Target, an Actinomycetes protein containing a pyrroline-5-carboxylate reductase catalytic N-terminal domain: MTTISIIGSGKMGAAIAEVAVRAGAEVQIVKRSAASASAARPGFTYGALGDRLTGDLVVLAVPYSAYPGILERYRDQLGEKVVIDISNPIDFSTYDELLSPADSSTAAELAQQLPEGAAVVKAFNVNLGDTLVSGTNGTTPTTVLVAGDYADAKQQVAALVEAAGMRAIDVGPLTRARELEAMGFLQIIMAALGKTRYETGFALLP

Starting binder, a nanobody numbered sequentially along its chain: EVQLVESGGGVVQPGGSLRLSCVASRITFKLYLVAWYRQTPGNQRDWLATILHDGETEYADSVKGRFTVSRDNAKNTVYLQMNSLRPEDTALYYCRDLANGYWGQGTLVTVSS

Predicted starting complex, target first:
Amino acid sequence: MTTISIIGSGKMGAAIAEVAVRAGAEVQIVKRSAASASAARPGFTYGALGDRLTGDLVVLAVPYSAYPGILERYRDQLGEKVVIDISNPIDFSTYDELLSPADSSTAAELAQQLPEGAAVVKAFNVNLGDTLVSGTNGTTPTTVLVAGDYADAKQQVAALVEAAGMRAIDVGPLTRARELEAMGFLQIIMAALGKTRYETGFALLP
Amino acid sequence: EVQLVESGGGVVQPGGSLRLSCVASRITFKLYLVAWYRQTPGNQRDWLATILHDGETEYADSVKGRFTVSRDNAKNTVYLQMNSLRPEDTALYYCRDLANGYWGQGTLVTVSS
Repeated sequence: MTTISIIGSGKMGAAIAEVAVRAGAEVQIVKRSAASASAARPGFTYGALGDRLTGDLVVLAVPYSAYPGILERYRDQLGEKVVIDISNPIDFSTYDELLSPADSSTAAELAQQLPEGAAVVKAFNVNLGDTLVSGTNGTTPTTVLVAGDYADAKQQVAALVEAAGMRAIDVGPLTRARELEAMGFLQIIMAALGKTRYETGFALLP
Repeated sequence: EVQLVESGGGVVQPGGSLRLSCVASRITFKLYLVAWYRQTPGNQRDWLATILHDGETEYADSVKGRFTVSRDNAKNTVYLQMNSLRPEDTALYYCRDLANGYWGQGTLVTVSS
């Protein structure tokens, strides 16, 4: 039984929650404020920031700028978890730069701040939320690219993705997160500038 | 050459509201990715909010909850609704087309009793 905690409930957090339910996982949603019972969905457990993380997989579905506060709260719980970084560290004031240094990545910086035993996986950052919810990108299955330094951790994420009816590709060590963040950035700015539609994005074709 | 044109600035008392508008100088120029900034004398322009062509928004912490950016794509217009204004919101307000880097000339907002 796969268990997953999703910190944050924005558009991408909701999309990944749908992926996880589709995969048959037990899902904990952790919101900044107490969850409304009227907004509860079957298959989800809701909590507030500060509650114990129940998932073996932990998704950071918050803006990159929120990572320090999340780590201050949760670092001590993450030591045996697979921590999934979905961020694209975009400068929202310009939409012309990434905030992370060109020779690093959000995922690499996160890995340096976590306790020994935590396994960071970069995933989902190049996927549009609508293609995660539908499971298709155009006429092909949605592909989730997965990077990280620990084979077991990547395999757990890939298994979740495949159980949800999508394709996962292990693209190598965590240093590949730099390329994934650049790819995610390019895709996002094309959509933001109206160059692409909601149903289009990068697809890996046979 | 395209310029952006802001309007709606003026004098308002603390606690008051104003709505700023941003349009392009040429009717054929489509606004896609627009951000609002403000500037006080002697300081750099501060980013306030960005709105995407599909209506998604991001805000600086300093204005979140008080300012709302919106758009009417039929009118090719972007708005900044400013509520609960404070004296420190006094500034020259600019919109910017982030896709092409075009700026407006700014509209002055003064918040004073």

The site combines target loop residues F92 to D96, G194 and Y198 with helical K11, I189 and A191 to L193. All structures and binding effects here are inferred by computation, not observed.

At the start, the binder's framework Y37 and CDR2 T50 hydrogen-bond to the target backbone at S93 and F92, respectively, while framework W47 lies against both. The binder's E56 forms a salt bridge with target K11. Mutations below are always in the binder, and their contact partners are in the target.

The first variant combines L33->P in CDR1, where leucine touches Y95 and A192, with E58->D in CDR2, where glutamate rests against F92. Next to the starting design, our running best, it is predicted to bind far worse. No reliable placement emerges. Proline may distort the backbone, or the shorter aspartate may miss F92.

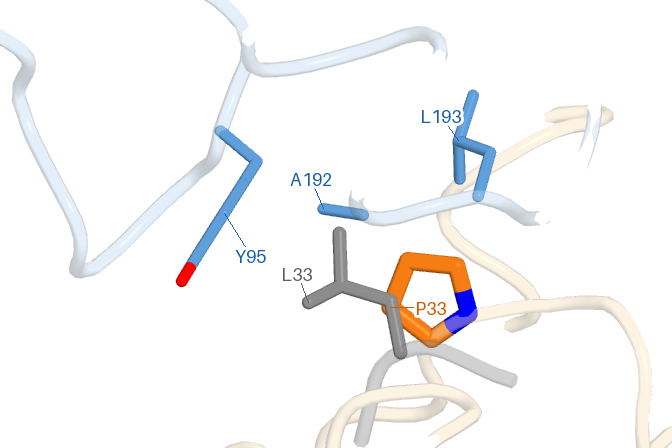
L33->P near target Y95, A192 and L193, with the old side chain gray, the new one orange and target residues blue. Here and below, any dashes link polar atoms that lie close in one sampled model; the text goes by what most predictions agree on, which may be fewer bonds.

H53->N and D54->N change two CDR2 residues with no steady target contact. The pair may render the binder far more potent than the running best. N53 hydrogen-bonds to Y198 and the A191 backbone and sits against A192 and Y198. N54 also meets Y198, and E56 settles against K11. Compact, neutral amides plausibly suit this uncharged patch, though their contributions cannot be separated. Both carry forward.

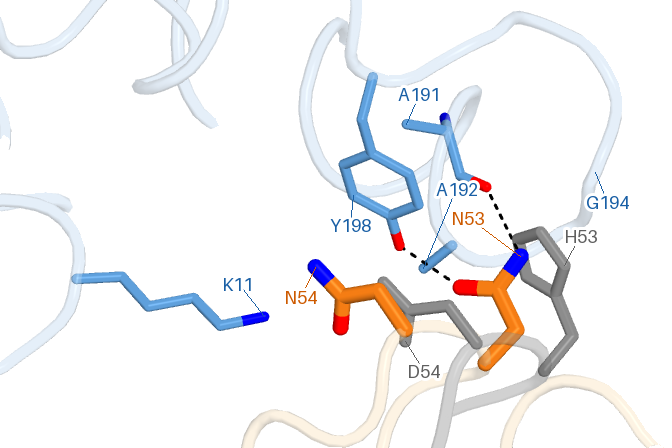
H53->N and D54->N with target K11, A191, A192, G194 and Y198.

N53->A removes that hydrogen-bonding amide, while L98->F enlarges a CDR3 leucine lying on T94 and Y95. Compared with the running best, this variant's computed binding is judged far worse. The complex has no dependable arrangement. Lost hydrogen bonds, a crowding ring or both could explain it.

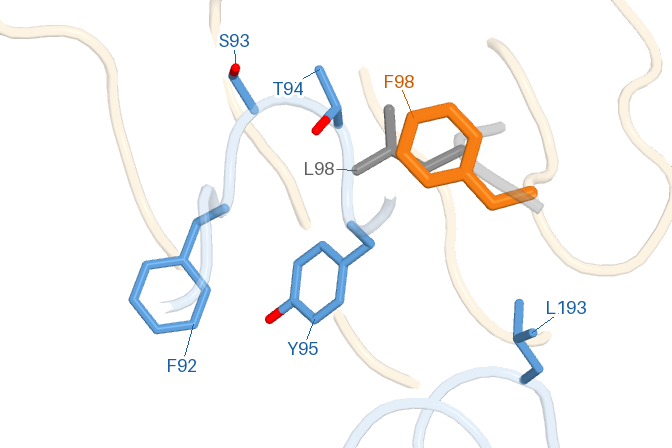
L98->F with target F92, S93, T94, Y95 and L193.

Y32->K replaces a CDR1 ring resting on L193 and G194, and E58->H changes the residue against F92. Predicted recognition of the target is far poorer than in the running best. The binder docks differently, with K32 at F92 and H58 at L193, so the two positions trade sides. The original residues may help set its orientation.

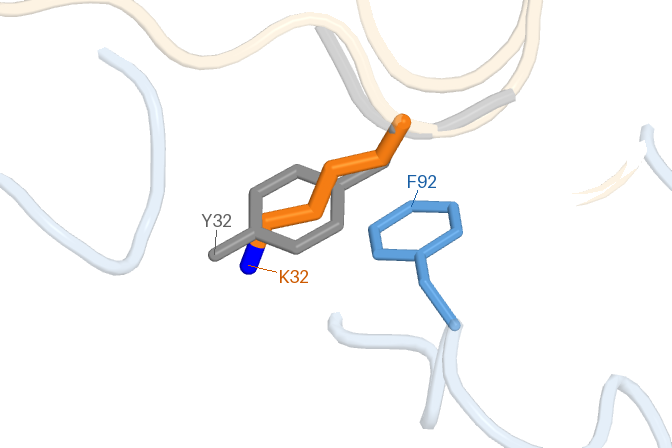
Y32->K near target F92, with the old binder overlaid on the new pose.

Next come L33->F, L52->I and N53->S. L33 now touches Y95 and L193, CDR2 L52 touches Y95 and A192, and N53 bonds to A191 and Y198. The computed call is far worse, and the binder finds no trustworthy position. Both leucine replacements change the shape offered to Y95, and serine may be too short for asparagine's bonds.

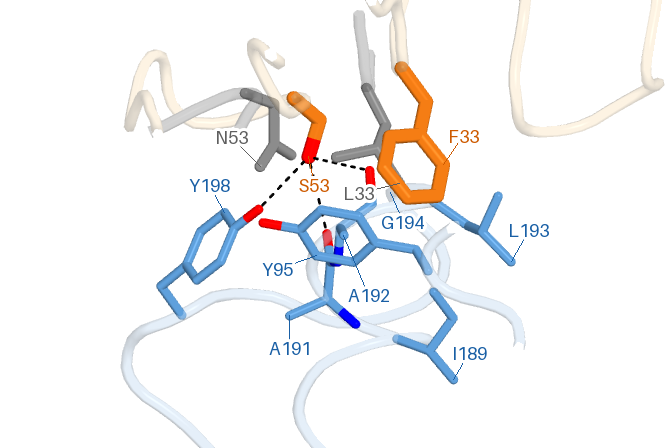
N53->S and L33->F with target Y95, I189, A191, A192, L193, G194 and Y198.

Y32->K and E58->H return with L98->F, altering the contacts at L193 and G194, at F92, and at T94 and Y95. This is likely a poorer binder than the running best. K32 and H58 again trade sides, and F98 lands on A191 and A192. The drop is milder than without F98, but in a different pose that says little about phenylalanine in leucine's original spot.

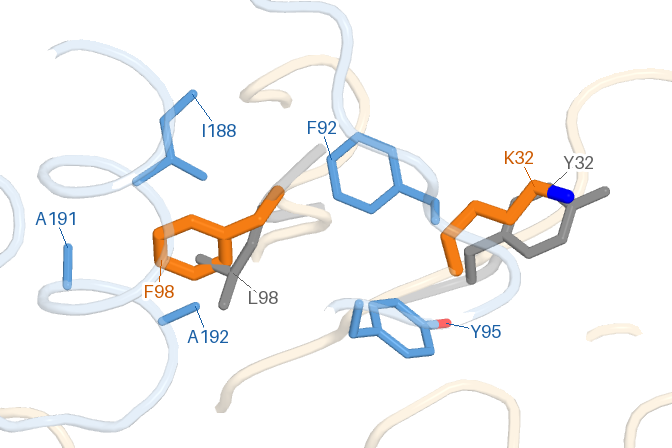
L98->F and Y32->K with target F92, Y95, I188, A191 and A192, the old binder overlaid on the new pose.

L33->R changes the leucine against Y95 and L193, and N54->L replaces the amide against Y198. Next to the running best, the variant is predicted to bind far worse. Its placement is uncertain. Putting a long, charged arginine among hydrophobic groups is a plausible cost, though N54->L may contribute.

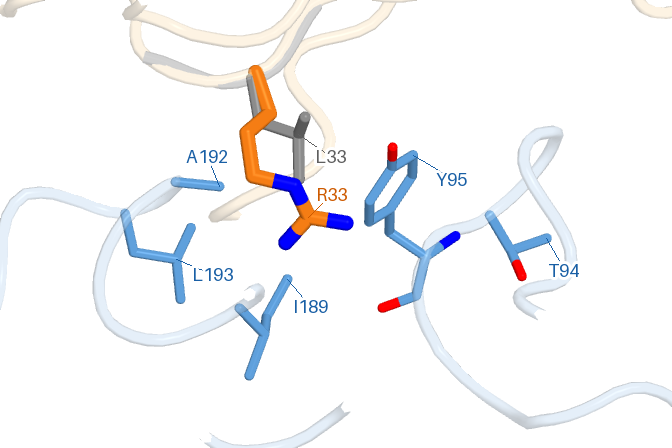
L33->R with target T94, Y95, I189, A192 and L193, the variant overlaid on the earlier design's pose.

Y32->F removes the hydroxyl from the ring on L193 and G194, while L52->Y changes the leucine against Y95 and A192. Together they may leave the binder far less potent than the running best. No convincing complex results. Tyrosine may be too bulky at 52, and the contacts give no clear reason to miss the hydroxyl at 32.

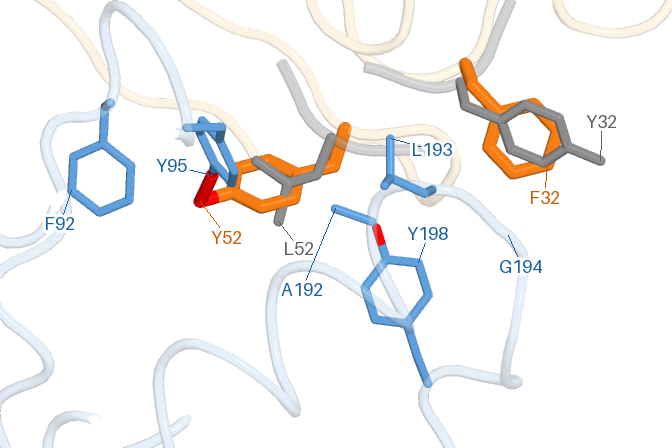
L52->Y and Y32->F with target F92, Y95, A192, L193, G194 and Y198.

E58->I alters the neighbor of F92, and L98->Q makes the contact with T94 and Y95 polar. Against the running best, modelled binding is judged far worse. The binder reorients, with I58 on L193 and Q98 touching A192 and bonding to its backbone. That new bond apparently cannot repay the loss of the original fit.

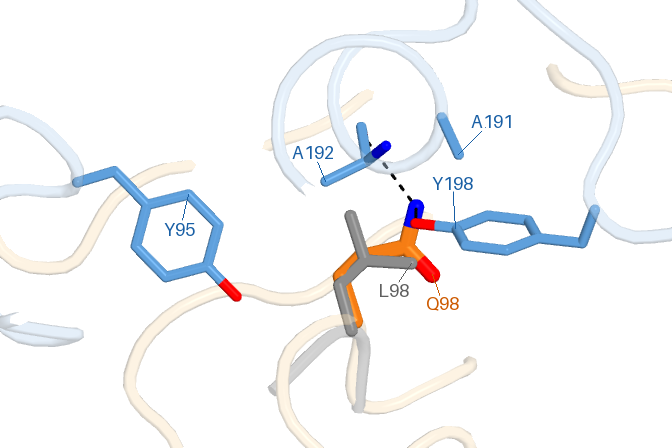
L98->Q with target Y95, A191, A192 and Y198, the old binder overlaid on the new pose.

Y32->F, L52->I and E58->P change the residues meeting L193 and G194, Y95 and A192, and F92, respectively. Predicted recognition is far poorer than in the running best, with no settled docking geometry. Proline could disrupt the backbone at 58, but neither conservative swap has been tested alone, so they remain suspects too.

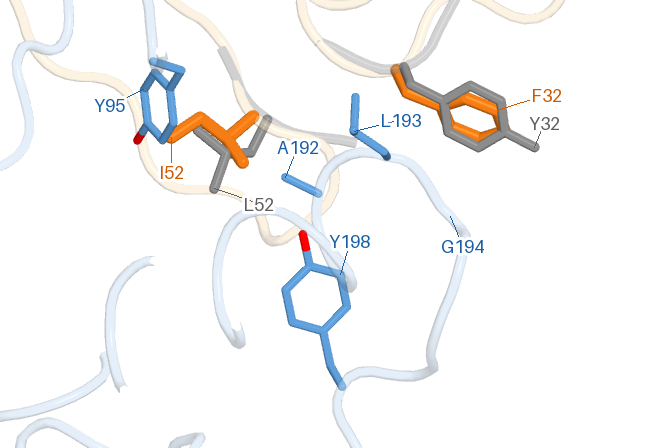
Y32->F and L52->I with target Y95, A192, L193, G194 and Y198, the variant overlaid on the earlier design's pose.

Y32->M swaps the ring on L193 and G194 for a flexible chain, and L52->V shortens the leucine on Y95 and A192. The computed call is worse. M32 only grazes A192, L193 and G194, V52 keeps A192 but loses Y95, and E56 no longer lies against K11. Hydrophobicity without the matching shape and reach seems insufficient.

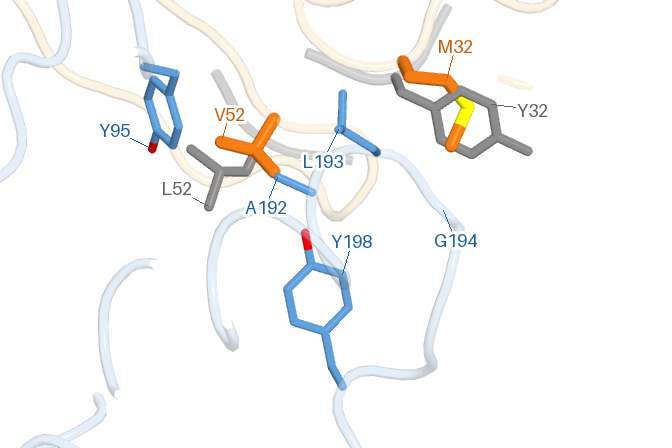
L52->V and Y32->M with target Y95, A192, L193, G194 and Y198.

L33->Y replaces the leucine against Y95 and L193, while A99->M extends a CDR3 alanine that just brushes L193. This is likely a far poorer binder than the running best. It cannot be placed with confidence, perhaps because both mutations add bulk near L193.

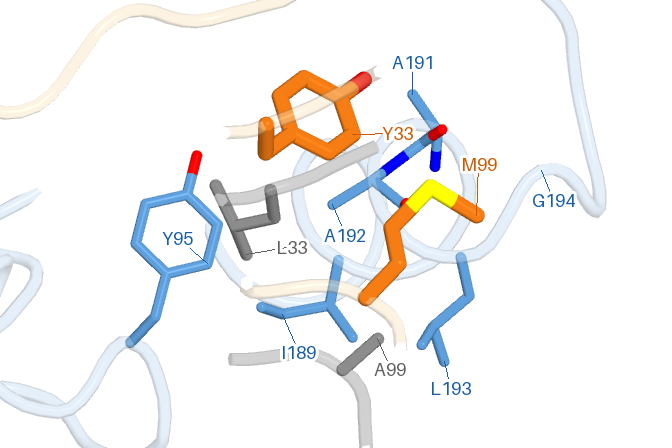
L33->Y and A99->M with target Y95, I189, A191, A192, L193 and G194.

E56->D shortens the acid lying against K11, and G101->K adds a charge at a CDR3 position with no steady contact. Next to the running best, the variant is predicted to bind better. D56 stays against K11 and forms a salt bridge with it, while K101 forms one with D96. Charge pairing on either flank probably outweighs L33 losing touch with L193. Both mutations carry forward.

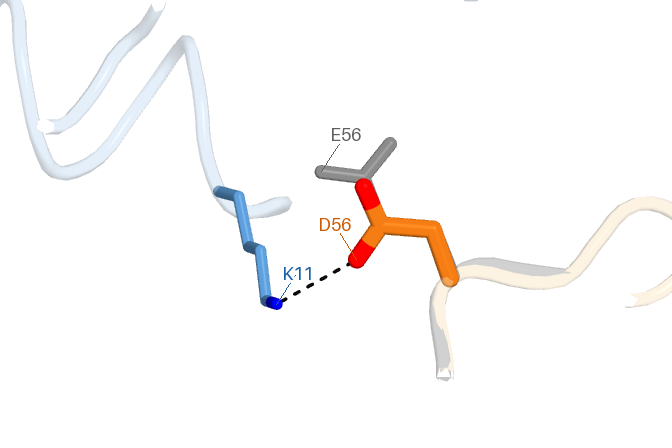
E56->D with target K11.

In CDR1, T28->D and F29->Y change residues without steady contacts, and L33->I reshapes a leucine now touching only Y95. The trio may render the binder more potent than the running best. I33 reaches Y95, A192 and L193, and N53 gains a hydrogen bond to the A192 backbone. Isoleucine's branching may fit better, though D28 and Y29, still without steady contacts, could help indirectly. All three carry forward.

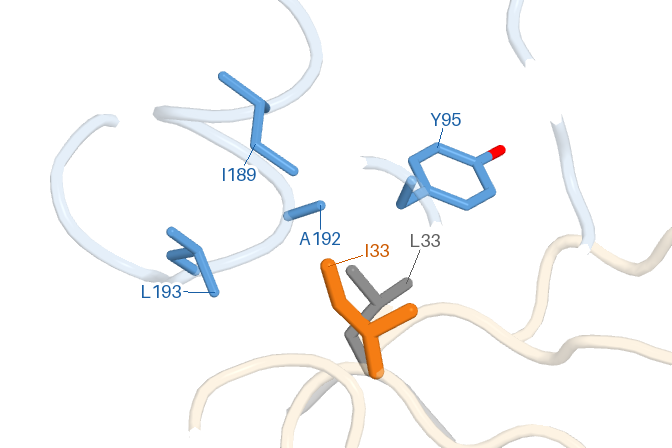
L33->I with target Y95, I189, A192 and L193.

I33->L reverts the residue touching Y95, A192 and L193, while L52->A trims the leucine on Y95 and A192. Against the running best, computed binding is judged worse. L33 misses L193, and A52 merely skims Y198. N53 loses its contact with A192 and its hydrogen bonds to A192 and Y198, suggesting that the hydrophobic fit helps position this polar neighbor.

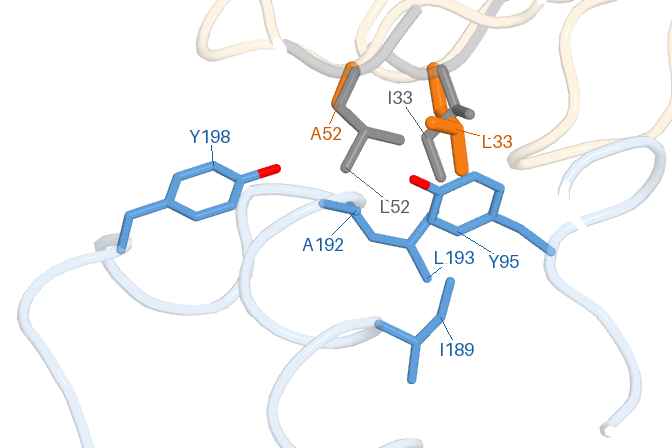
I33->L and L52->A with target Y95, I189, A192, L193 and Y198.

The overall best carries T28->D, F29->Y, L33->I, H53->N, D54->N, E56->D and G101->K. It has a confidently modelled interface and is predicted to bind far better than the start.

Final binder: EVQLVESGGGVVQPGGSLRLSCVASRIDYKLYIVAWYRQTPGNQRDWLATILNNGDTEYADSVKGRFTVSRDNAKNTVYLQMNSLRPEDTALYYCRDLANKYWGQGTLVTVSS

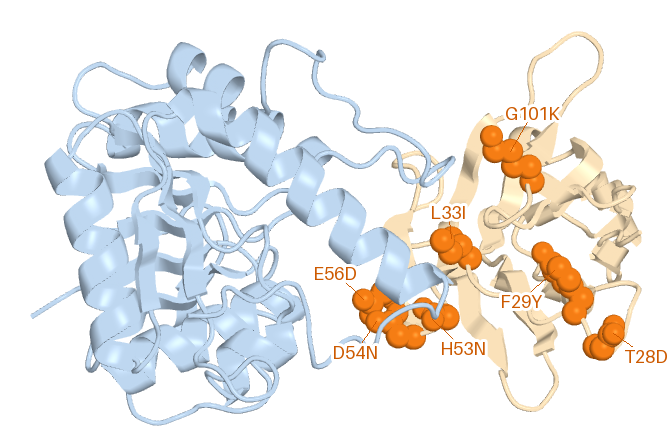
The whole final complex, with the target pale blue, the binder pale orange and side chains that differ from the start as orange spheres.

For this target, the predictions favor medium-sized aliphatic side chains around its Y95: binder I33 and L52, which also cover A192, and L98, which also covers T94. Binder Y32 supplies a ring against L193 and G194, while Y37, W47, T50 and E58 hold the target's F92–S93 stretch. Of that last group, only E58 is varied, and every variant replacing it is predicted to fare worse.

Around this center, the predictions favor asparagine at binder 53 for hydrogen bonds to Y198 and the A191–A192 backbone, and another at 54 against Y198. They also favor aspartate at 56 facing target K11 and lysine at 101 facing target D96.

They disfavor aromatics, arginine or proline at 33, replacing Y32, L52, N53 or L98, and added bulk at 99. Because every variant changes several residues, these cautions apply most firmly to the combinations tried. The broader lesson is to preserve the shape of the hydrophobic center and add complementary polar contacts at its rim.